The site on this target, a putative Se/S carrier protein-like domain-containing protein from Syntrophomonadaceae, poses a mixed chemical problem. Hydrophobic side chains and exposed backbone lie among lysines, an arginine and glutamates, so a binder has to cover greasy surface without stranding polar groups. Our binder is a nanobody, and all structures and binding effects here are computed rather than measured.

Target sequence: MSNLIKAEKYALFTFNTTSHALKAEKVLKALGAEFLIVPTLREISSSCGLSVKLSWENIEKYYNDLLENKVPVEGVFRVEKEGKKNNITKIEMA

Starting nanobody: QVQLVESGGGLVQAGGSLRLSCAASGSTFNTYLDGWYRQAPGKQRELVAAILSNGRPFYADSVKGRFTLSRDNAKNTVYLQMNSLKPEDTAVYYCNVIGDDWYWGQGTQVTVSS

In silico complex, binder last:
Amino acid sequence: MSNLIKAEKYALFTFNTTSHALKAEKVLKALGAEFLIVPTLREISSSCGLSVKLSWENIEKYYNDLLENKVPVEGVFRVEKEGKKNNITKIEMA
Amino acid sequence: QVQLVESGGGLVQAGGSLRLSCAASGSTFNTYLDGWYRQAPGKQRELVAAILSNGRPFYADSVKGRFTLSRDNAKNTVYLQMNSLKPEDTAVYYCNVIGDDWYWGQGTQVTVSS
């Protein structure tokens, strides 16, 4: 994904605490992952106000990378912009 | 429509200070200036500092103790006070605001020489 900043289709991982979000950042950086830490969208209820933004094709890989490094992910969401609205779907991970 | 204007960047020697400003204008109400990001050449944009939904500031570990967020609600402006600057802080700094998505300014260059 060459420009995640402007992506209209992306995923978000949410976290229970800011410590988990920061650990996720460290793990993903060490793996060379393409992601952003962003404040959580207002439409998403989250225990912590920080999320990881990533491309849809990387959801399973990065989720498993975090799990293997003992970083719990609170929720996983697919987001698609349709005009001025976000179409948000929560994903159940195995 | 939200328009964001960053200012206050420049060239500074290591150990110096800069104060960045981000002013929001336009017809947006329920949007908030949430934070500051930076992007060094060849690197991904990263979060530097933000005001979280509970109103408390968040700072990346690399800047804790050196950078301070503040907000002037009357001017709809967020400031980033950057002290004890290091060459590693060299980047284009962007502010953002959350509405129905993340909105970005054009950025302001900060260059820290050794």
């Amino acid at each position: 994904m060459s420009n995640l900043i402007k992506a209209e289709k992306y995923a978000l991982f949410t976290f229970n605490t800011t410590s988990h979000a920061l650990k996720a950042e460290k793990v993903l950086k060490a793996l060379g992952a393409e992601f952003l830490i962003v404040p959580t969208l207002r439409e998403i209820s989250s225990s912590c106000g920080l999320s990881v933004k990533l491309s849809w094709e990387n959801i399973e890989k990065y989720y498993n990378d975090l799990l293997e490094n003992k970083v719990p992910v609170e929720g996983v969401f697919r987001v698609e912009k349709e005009g001025k609205k976000n179409n948000i779907t929560k994903i159940e991970m195995a | 429509q939200v328009q964001l204007v960053e200012s206050g960047g420049g060239l500074v020697q290591a150990g110096g200070s800069l104060r960045l400003s981000c002013a929001a204008s336009g017809s947006t109400f329920n949007t908030y200036l949430d934070g500051w990001y930076r992007q060094a050449p060849g690197k991904q944009r990263e979060l530097v500092a933000a005001i979280l939904s509970n109103g408390r500031p968040f700072y990346a570990d690399s800047v804790k103790g050196r950078f301070t967020l503040s907000r002037d609600n009357a001017k709809n402006t967020v400031y980033l006070q950057m002290n004890s600057l290091k060459p590693e802080d060299t980047a284009v700094y962007y502010c953002n605001v959350i509405g129905d998505d993340w909105y970005w300014g054009q950025g302001t260059q900060v260059t820290v020489s050794s």

Numbering runs sequentially along each chain, without an antibody scheme. At the outset, the nanobody's framework lies against target I5, K29 and the stretch from A33 to I37. CDR1 reaches target R42, CDR2 meets L22 and L50, and CDR3 sits around P39 and K81. Each variant is made from, and compared with, the best design so far, which I call the reference.

## Variant 1: Y32D

Basically, Y32D leaves predicted binding where it is. In CDR1, Y32 rests against target R42, in a loop, and the aspartate forms a salt bridge with it instead. Binder L52 also picks up target G49. The charge pairing may only repay the lost packing and the cost of shedding water, so we keep the starting design.

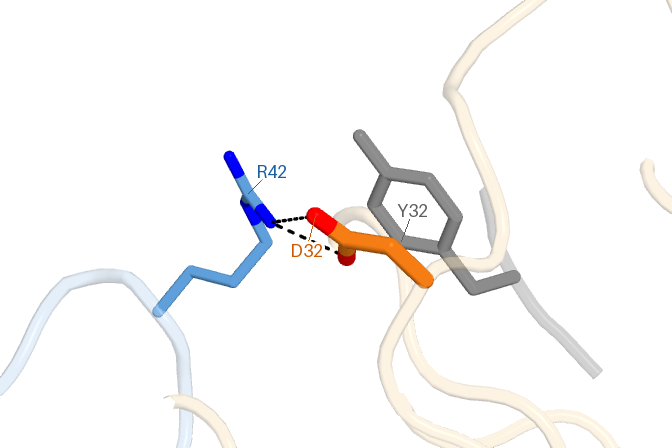
Y32D beside target R42, with the old side chain gray, the new one orange and target residues blue. These views use one predicted model apiece and draw its polar contacts as dashes; the text goes by what most predictions agree on, which may be fewer bonds.

## Variant 2: L52V/W102F

Predicted binding deteriorates sharply after L52V/W102F, and the changes are dropped. In the reference, L52 of CDR2 touches target L50. W102 of CDR3 nestles among target Y10, L12, V38, L41 and K53 and hydrogen-bonds to the P39 backbone. Both replacements are smaller, and phenylalanine lacks the indole NH. The variant has no reliable pose, and we cannot divide the blame between its changes.

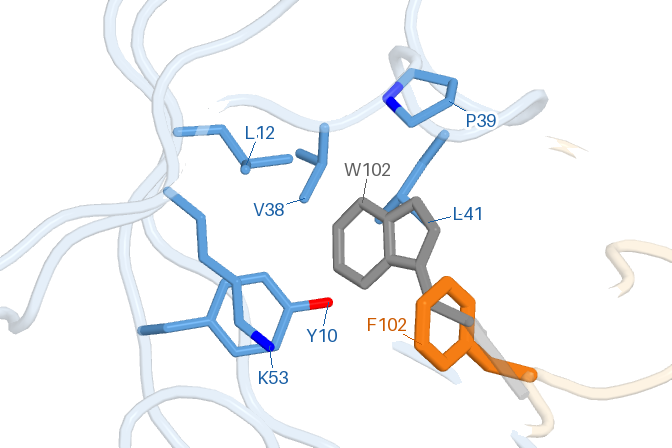
W102F laid onto the earlier pose, among target Y10, L12, V38, P39, L41 and K53.

## Variant 3: N30S

For the N30S variant, modelled binding persists essentially unchanged. Asparagine and serine at this CDR1 position both merely graze target R42, so there seems little to gain or lose. N30 stays.

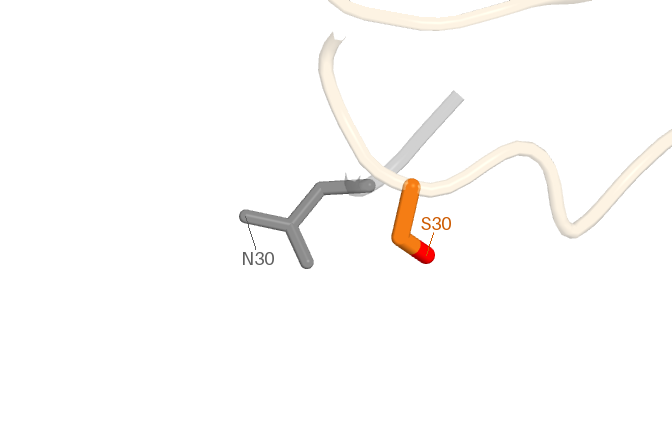
N30S, with no target residue near enough to draw.

## Variant 4: Y32E

Variant Y32E behaves in the model as a binder equivalent to the reference. Like aspartate, the longer glutamate trades tyrosine's packing for a salt bridge with target R42. Binder E46 also loses its close approach to the like-charged target E25. These shifts bring no clear net gain, and the reference stands.

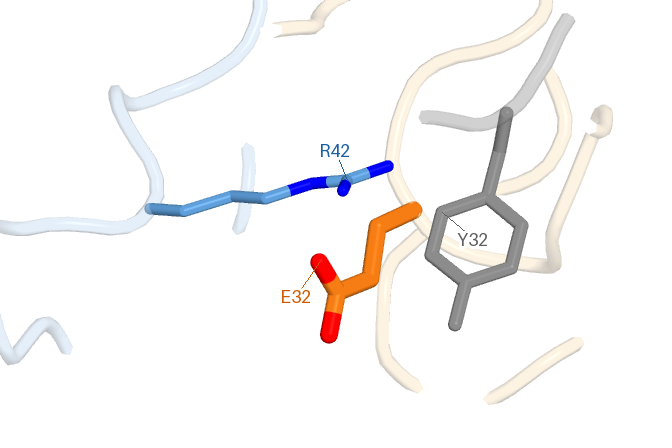
Y32E beside target R42, with the old binder laid onto the new pose.

## Variant 5: L33Q

With L33Q in place, the target is predicted to be engaged better than by the reference. L33 in CDR1 has no steady partner, whereas glutamine hydrogen-bonds to the backbone of target T40. Putting an idle position to work on a loop's backbone plausibly explains the gain. This becomes the reference.

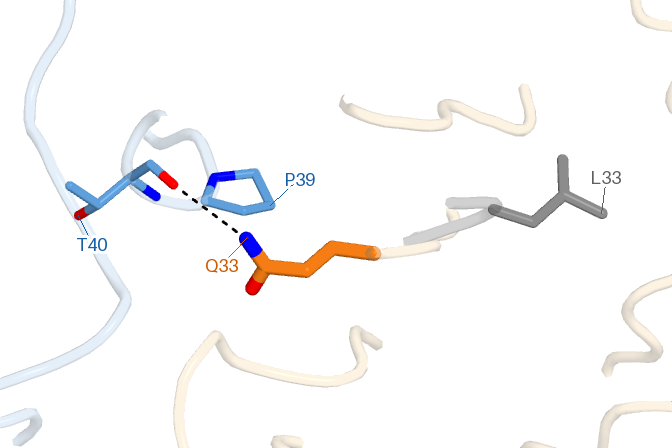
L33Q near target P39 and T40, with the old binder laid onto the new pose.

## Variant 6: F58R

F58R, compared with the reference, is predicted to reduce affinity greatly. F58 in CDR2 lies against target T18, L22 and L50, a largely hydrophobic patch spanning helix and strand. With arginine, no dependable pose emerges. I suspect the patch cannot compensate a buried charge, and we keep F58.

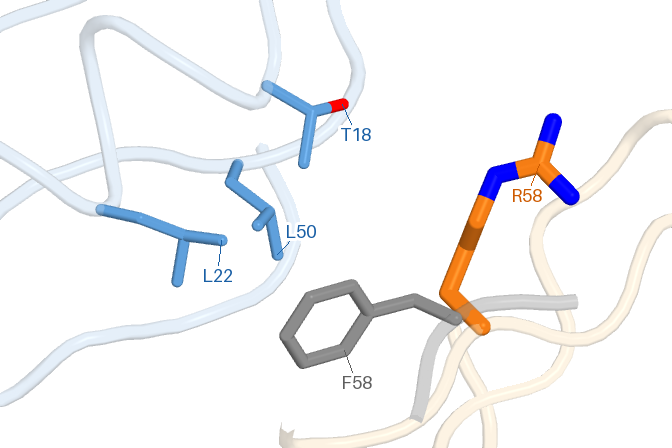
F58R laid onto the earlier pose, facing target T18, L22 and L50.

## Variant 7: Q33W

Basically, Q33W pushes predicted binding upward. The hydrogen bond to target T40 goes, and the indole settles against target P39 and L50. In CDR3, D100 loses its backbone hydrogen bond to target N86, and D101 stops packing against K81. Covering nonpolar surface with a broad ring apparently outweighs those losses, and W33 is carried forward.

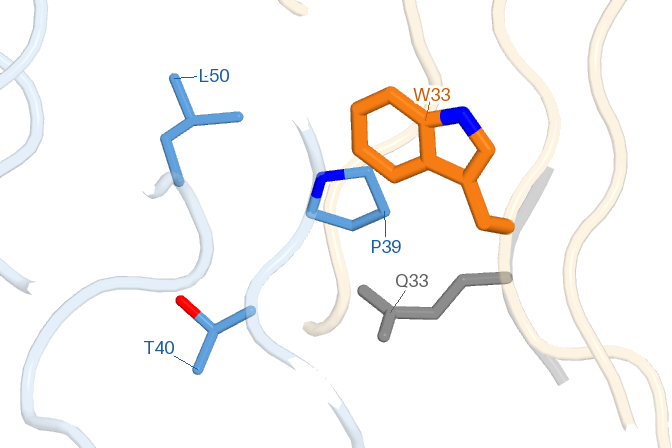
Q33W beside target P39, T40 and L50.

## Variant 8: F58L

Computed binding improves greatly after F58L. Phenylalanine touches target L22 and L50, while leucine keeps only L22, so local contacts alone do not explain the result. Across the interface, however, binder W102 regains its packing with target Y10 and L12 and its hydrogen bond to the P39 backbone. Perhaps the smaller hydrophobe lets the whole nanobody seat better. This is the new reference.

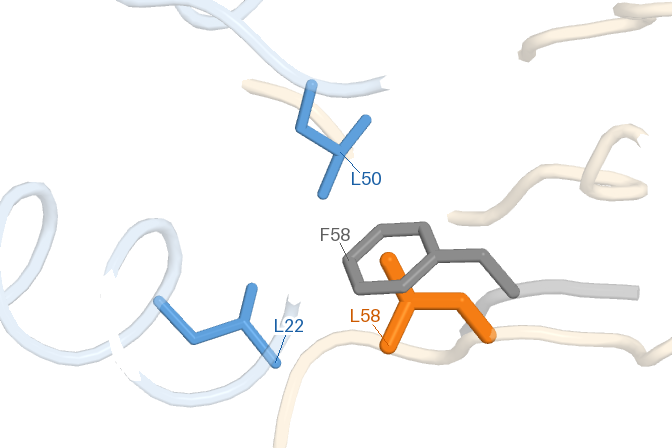
F58L next to target L22 and L50.

## Variant 9: Y32D/I98L

For the Y32D/I98L variant, predicted binding improves. D32 again replaces ring packing with a salt bridge to target R42. In CDR3, I98 touches target P39, and leucine, which branches farther from the backbone, reaches R42 as well. Y32D alone was neutral earlier, which hints at leucine or the combination, but I98L is never tested separately. Both changes enter the reference.

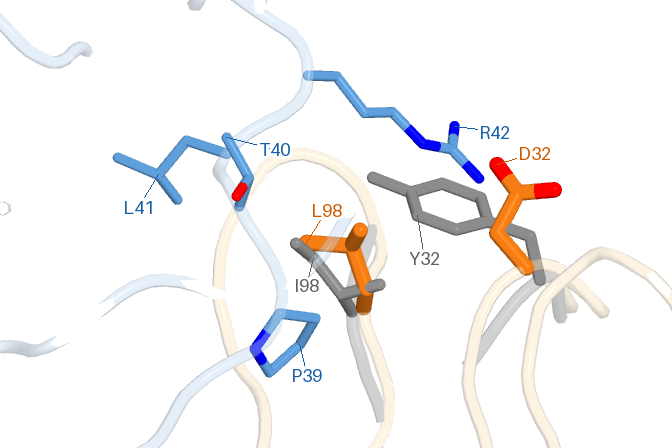
I98L and Y32D along target P39, T40, L41 and R42.

## Variant 10: N30K/L58A

Variant N30K/L58A behaves in the model as a severely compromised binder. N30 by now hydrogen-bonds to target R42, whereas lysine only skims it and brings a like charge. Alanine at binder position 58 loses leucine's hold on target L22, presumably because it is too short. Either change could be costly, and neither is kept.

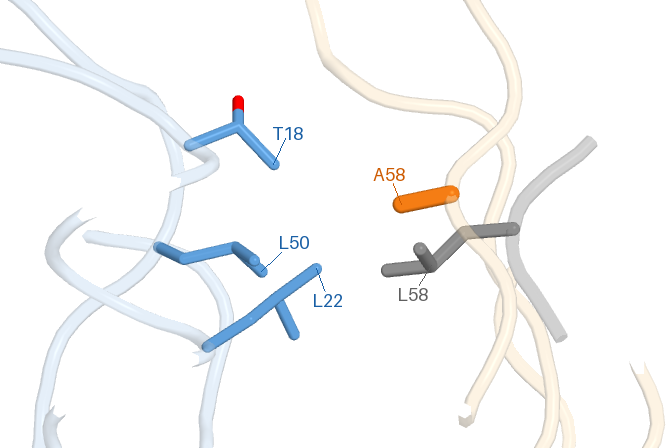
L58A opposite target T18, L22 and L50.

## Variant 11: N30M

With N30M in place, the target is engaged about as well as by the reference, according to the prediction. Methionine gives up the hydrogen bond to target R42 and finds no lasting contact. That bond therefore seems dispensable, which turns suspicion in the previous variant toward L58A or the lysine's charge. We retain N30.

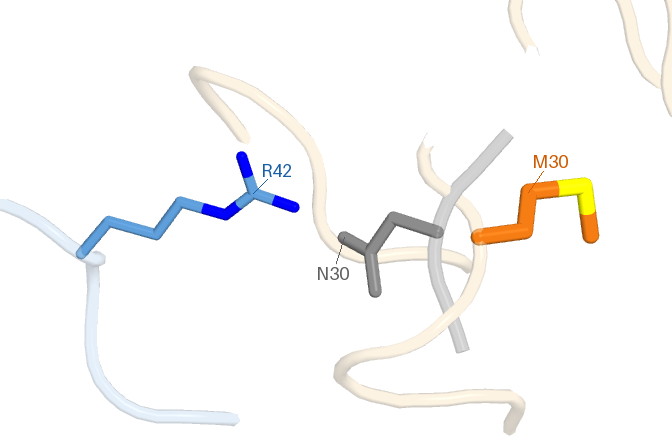
N30M near target R42.

## Variant 12: G99E

G99E, compared with the reference, is predicted to preserve affinity. G99 in CDR3 hydrogen-bonds through its backbone to target R42. Glutamate only brushes that arginine and forms no salt bridge, so a nearby opposite charge does not guarantee a pairing. Glycine remains.

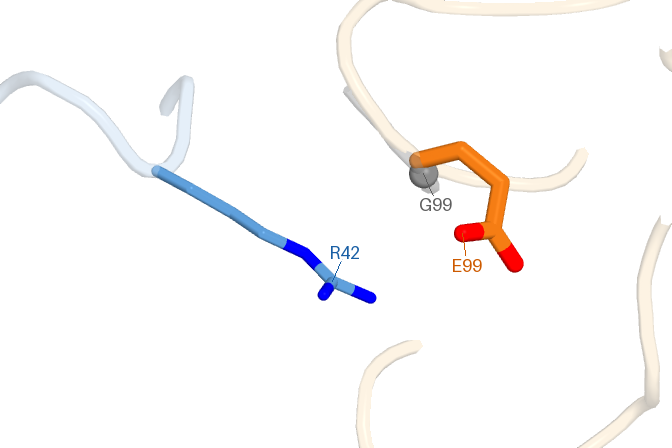
G99E near target R42.

## Variant 13: W33K/L58F

Basically, W33K/L58F pushes predicted binding far downward. Lysine keeps contact with target P39 and hydrogen-bonds to the T40 backbone, but loses tryptophan's contact with L50, which binder L52 now touches. F58, like leucine, rests on target L22. Restoring phenylalanine undoes a strongly favorable change, so we cannot tell how much the lysine contributes. The reference is unchanged.

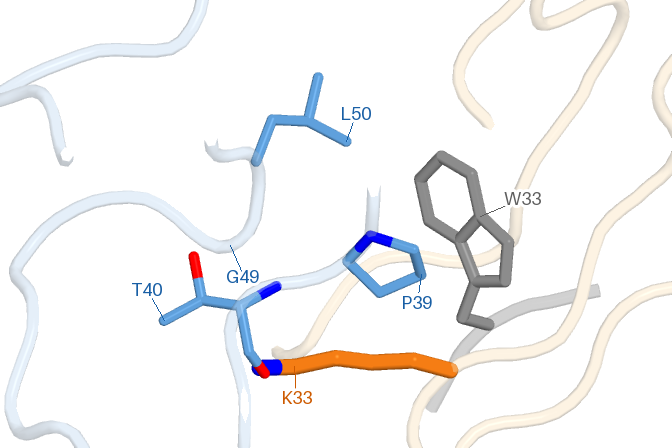
W33K among target P39, T40, G49 and L50.

## Variant 14: D100N

Modelled binding remains comparable after D100N. This CDR3 aspartate has only glancing contact with target E43 and N86, and asparagine adds an equally faint one with R42. The charge seems to matter little in so loose a position, and D100 stays.

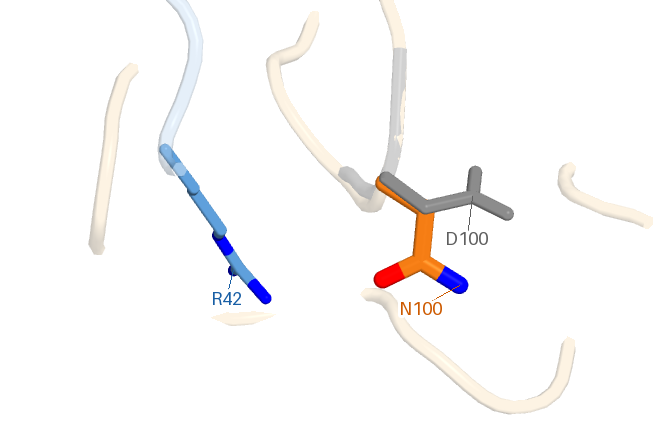
D100N near target R42.

## Variant 15: D101N

For the D101N variant, computed binding persists much as before. D101 in CDR3 forms a salt bridge with target K81, on a strand, while the neutral amide only grazes Y10, L41, K81 and N86. Water may compete well enough to make that bridge worth little. The change is not adopted.

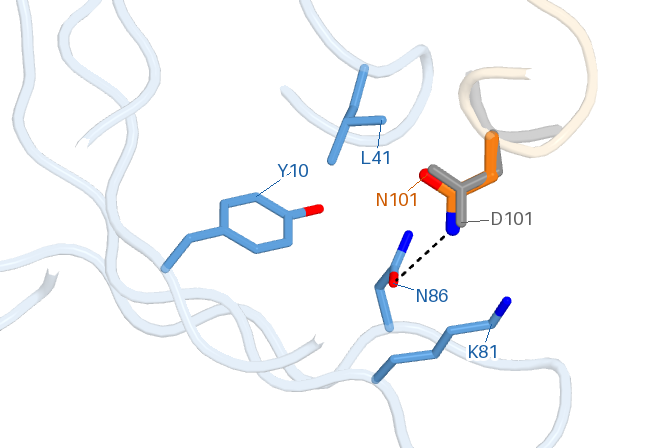
D101N among target Y10, L41, K81 and N86.

## Variant 16: W102V

Variant W102V is predicted to be a badly compromised binder. The tryptophan fits against target Y10, L12, V38, P39, L41 and K53, while hydrogen-bonding to the P39 backbone. Valine offers neither the bulk nor a side-chain donor, and no convincing pose is found. This single change argues that W102 is an anchor, and suggests that W102F contributed to the earlier loss. Tryptophan stays.

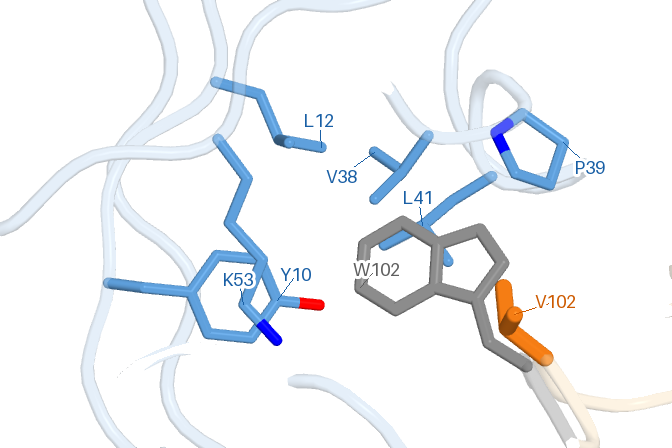
W102V laid onto the earlier pose, among target Y10, L12, V38, P39, L41 and K53.

## Variant 17: D32I

With D32I in place, predicted engagement of the target is about as good as with the reference. The salt bridge to target R42 gives way to a marginal contact, while binder N30 gains a backbone hydrogen bond to that arginine. Position 32 thus appears tolerant of quite different chemistries. We keep D32.

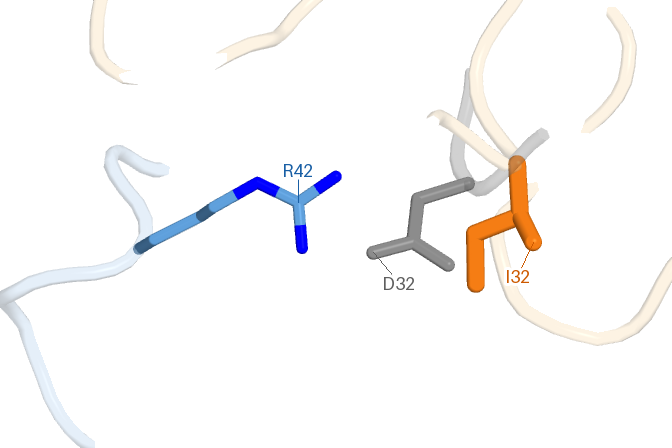
D32I beside target R42.

## What the target wants

The best design is variant 9, which carries Y32D/L33W/F58L/I98L relative to the start. It is predicted to bind far better than the starting nanobody, with a confidently modelled interface.

Final nanobody: QVQLVESGGGLVQAGGSLRLSCAASGSTFNTDWDGWYRQAPGKQRELVAAILSNGRPLYADSVKGRFTLSRDNAKNTVYLQMNSLKPEDTAVYYCNVLGDDWYWGQGTQVTVSS

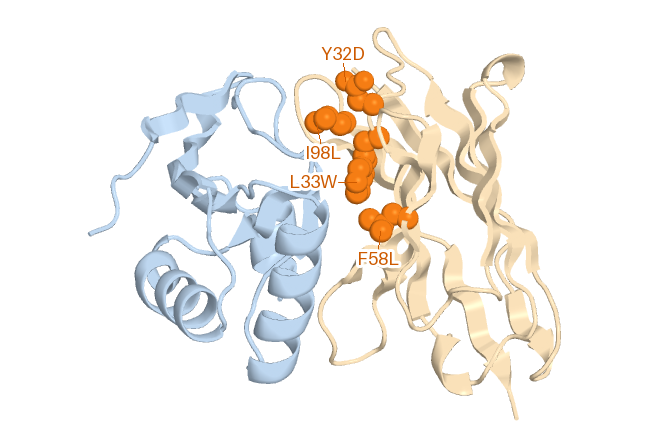
The final complex, with the target pale blue, the binder pale orange and side chains that differ from the start as orange spheres.

The predictions favor well-fitted hydrophobic side chains at the heart of this interface. Binder position 102 wants tryptophan, packed around target Y10, L12 and V38 and bonded to the P39 backbone. Position 33 does best with a broad aromatic over target P39 and L50, and position 58 with leucine against target L22. Leucine at 98 suits target P39 and R42, though its benefit is seen only alongside D32.

The framework supplies further contacts that no variant tests. Binder Y37, R45, L47 and W104 cover target I5, L36 and I37, Q44 bonds to the backbone of A33 and F35, and E46 and D61 pair with K29 and K26.

Binder positions 30, 32 and 99 to 101 are forgiving of the single changes tried, and the salt bridges to target R42 and K81 add little predicted affinity. The things to avoid are shrinking W102, putting arginine or the bulkier phenylalanine at 58 and, on less direct evidence, trimming 58 to alanine.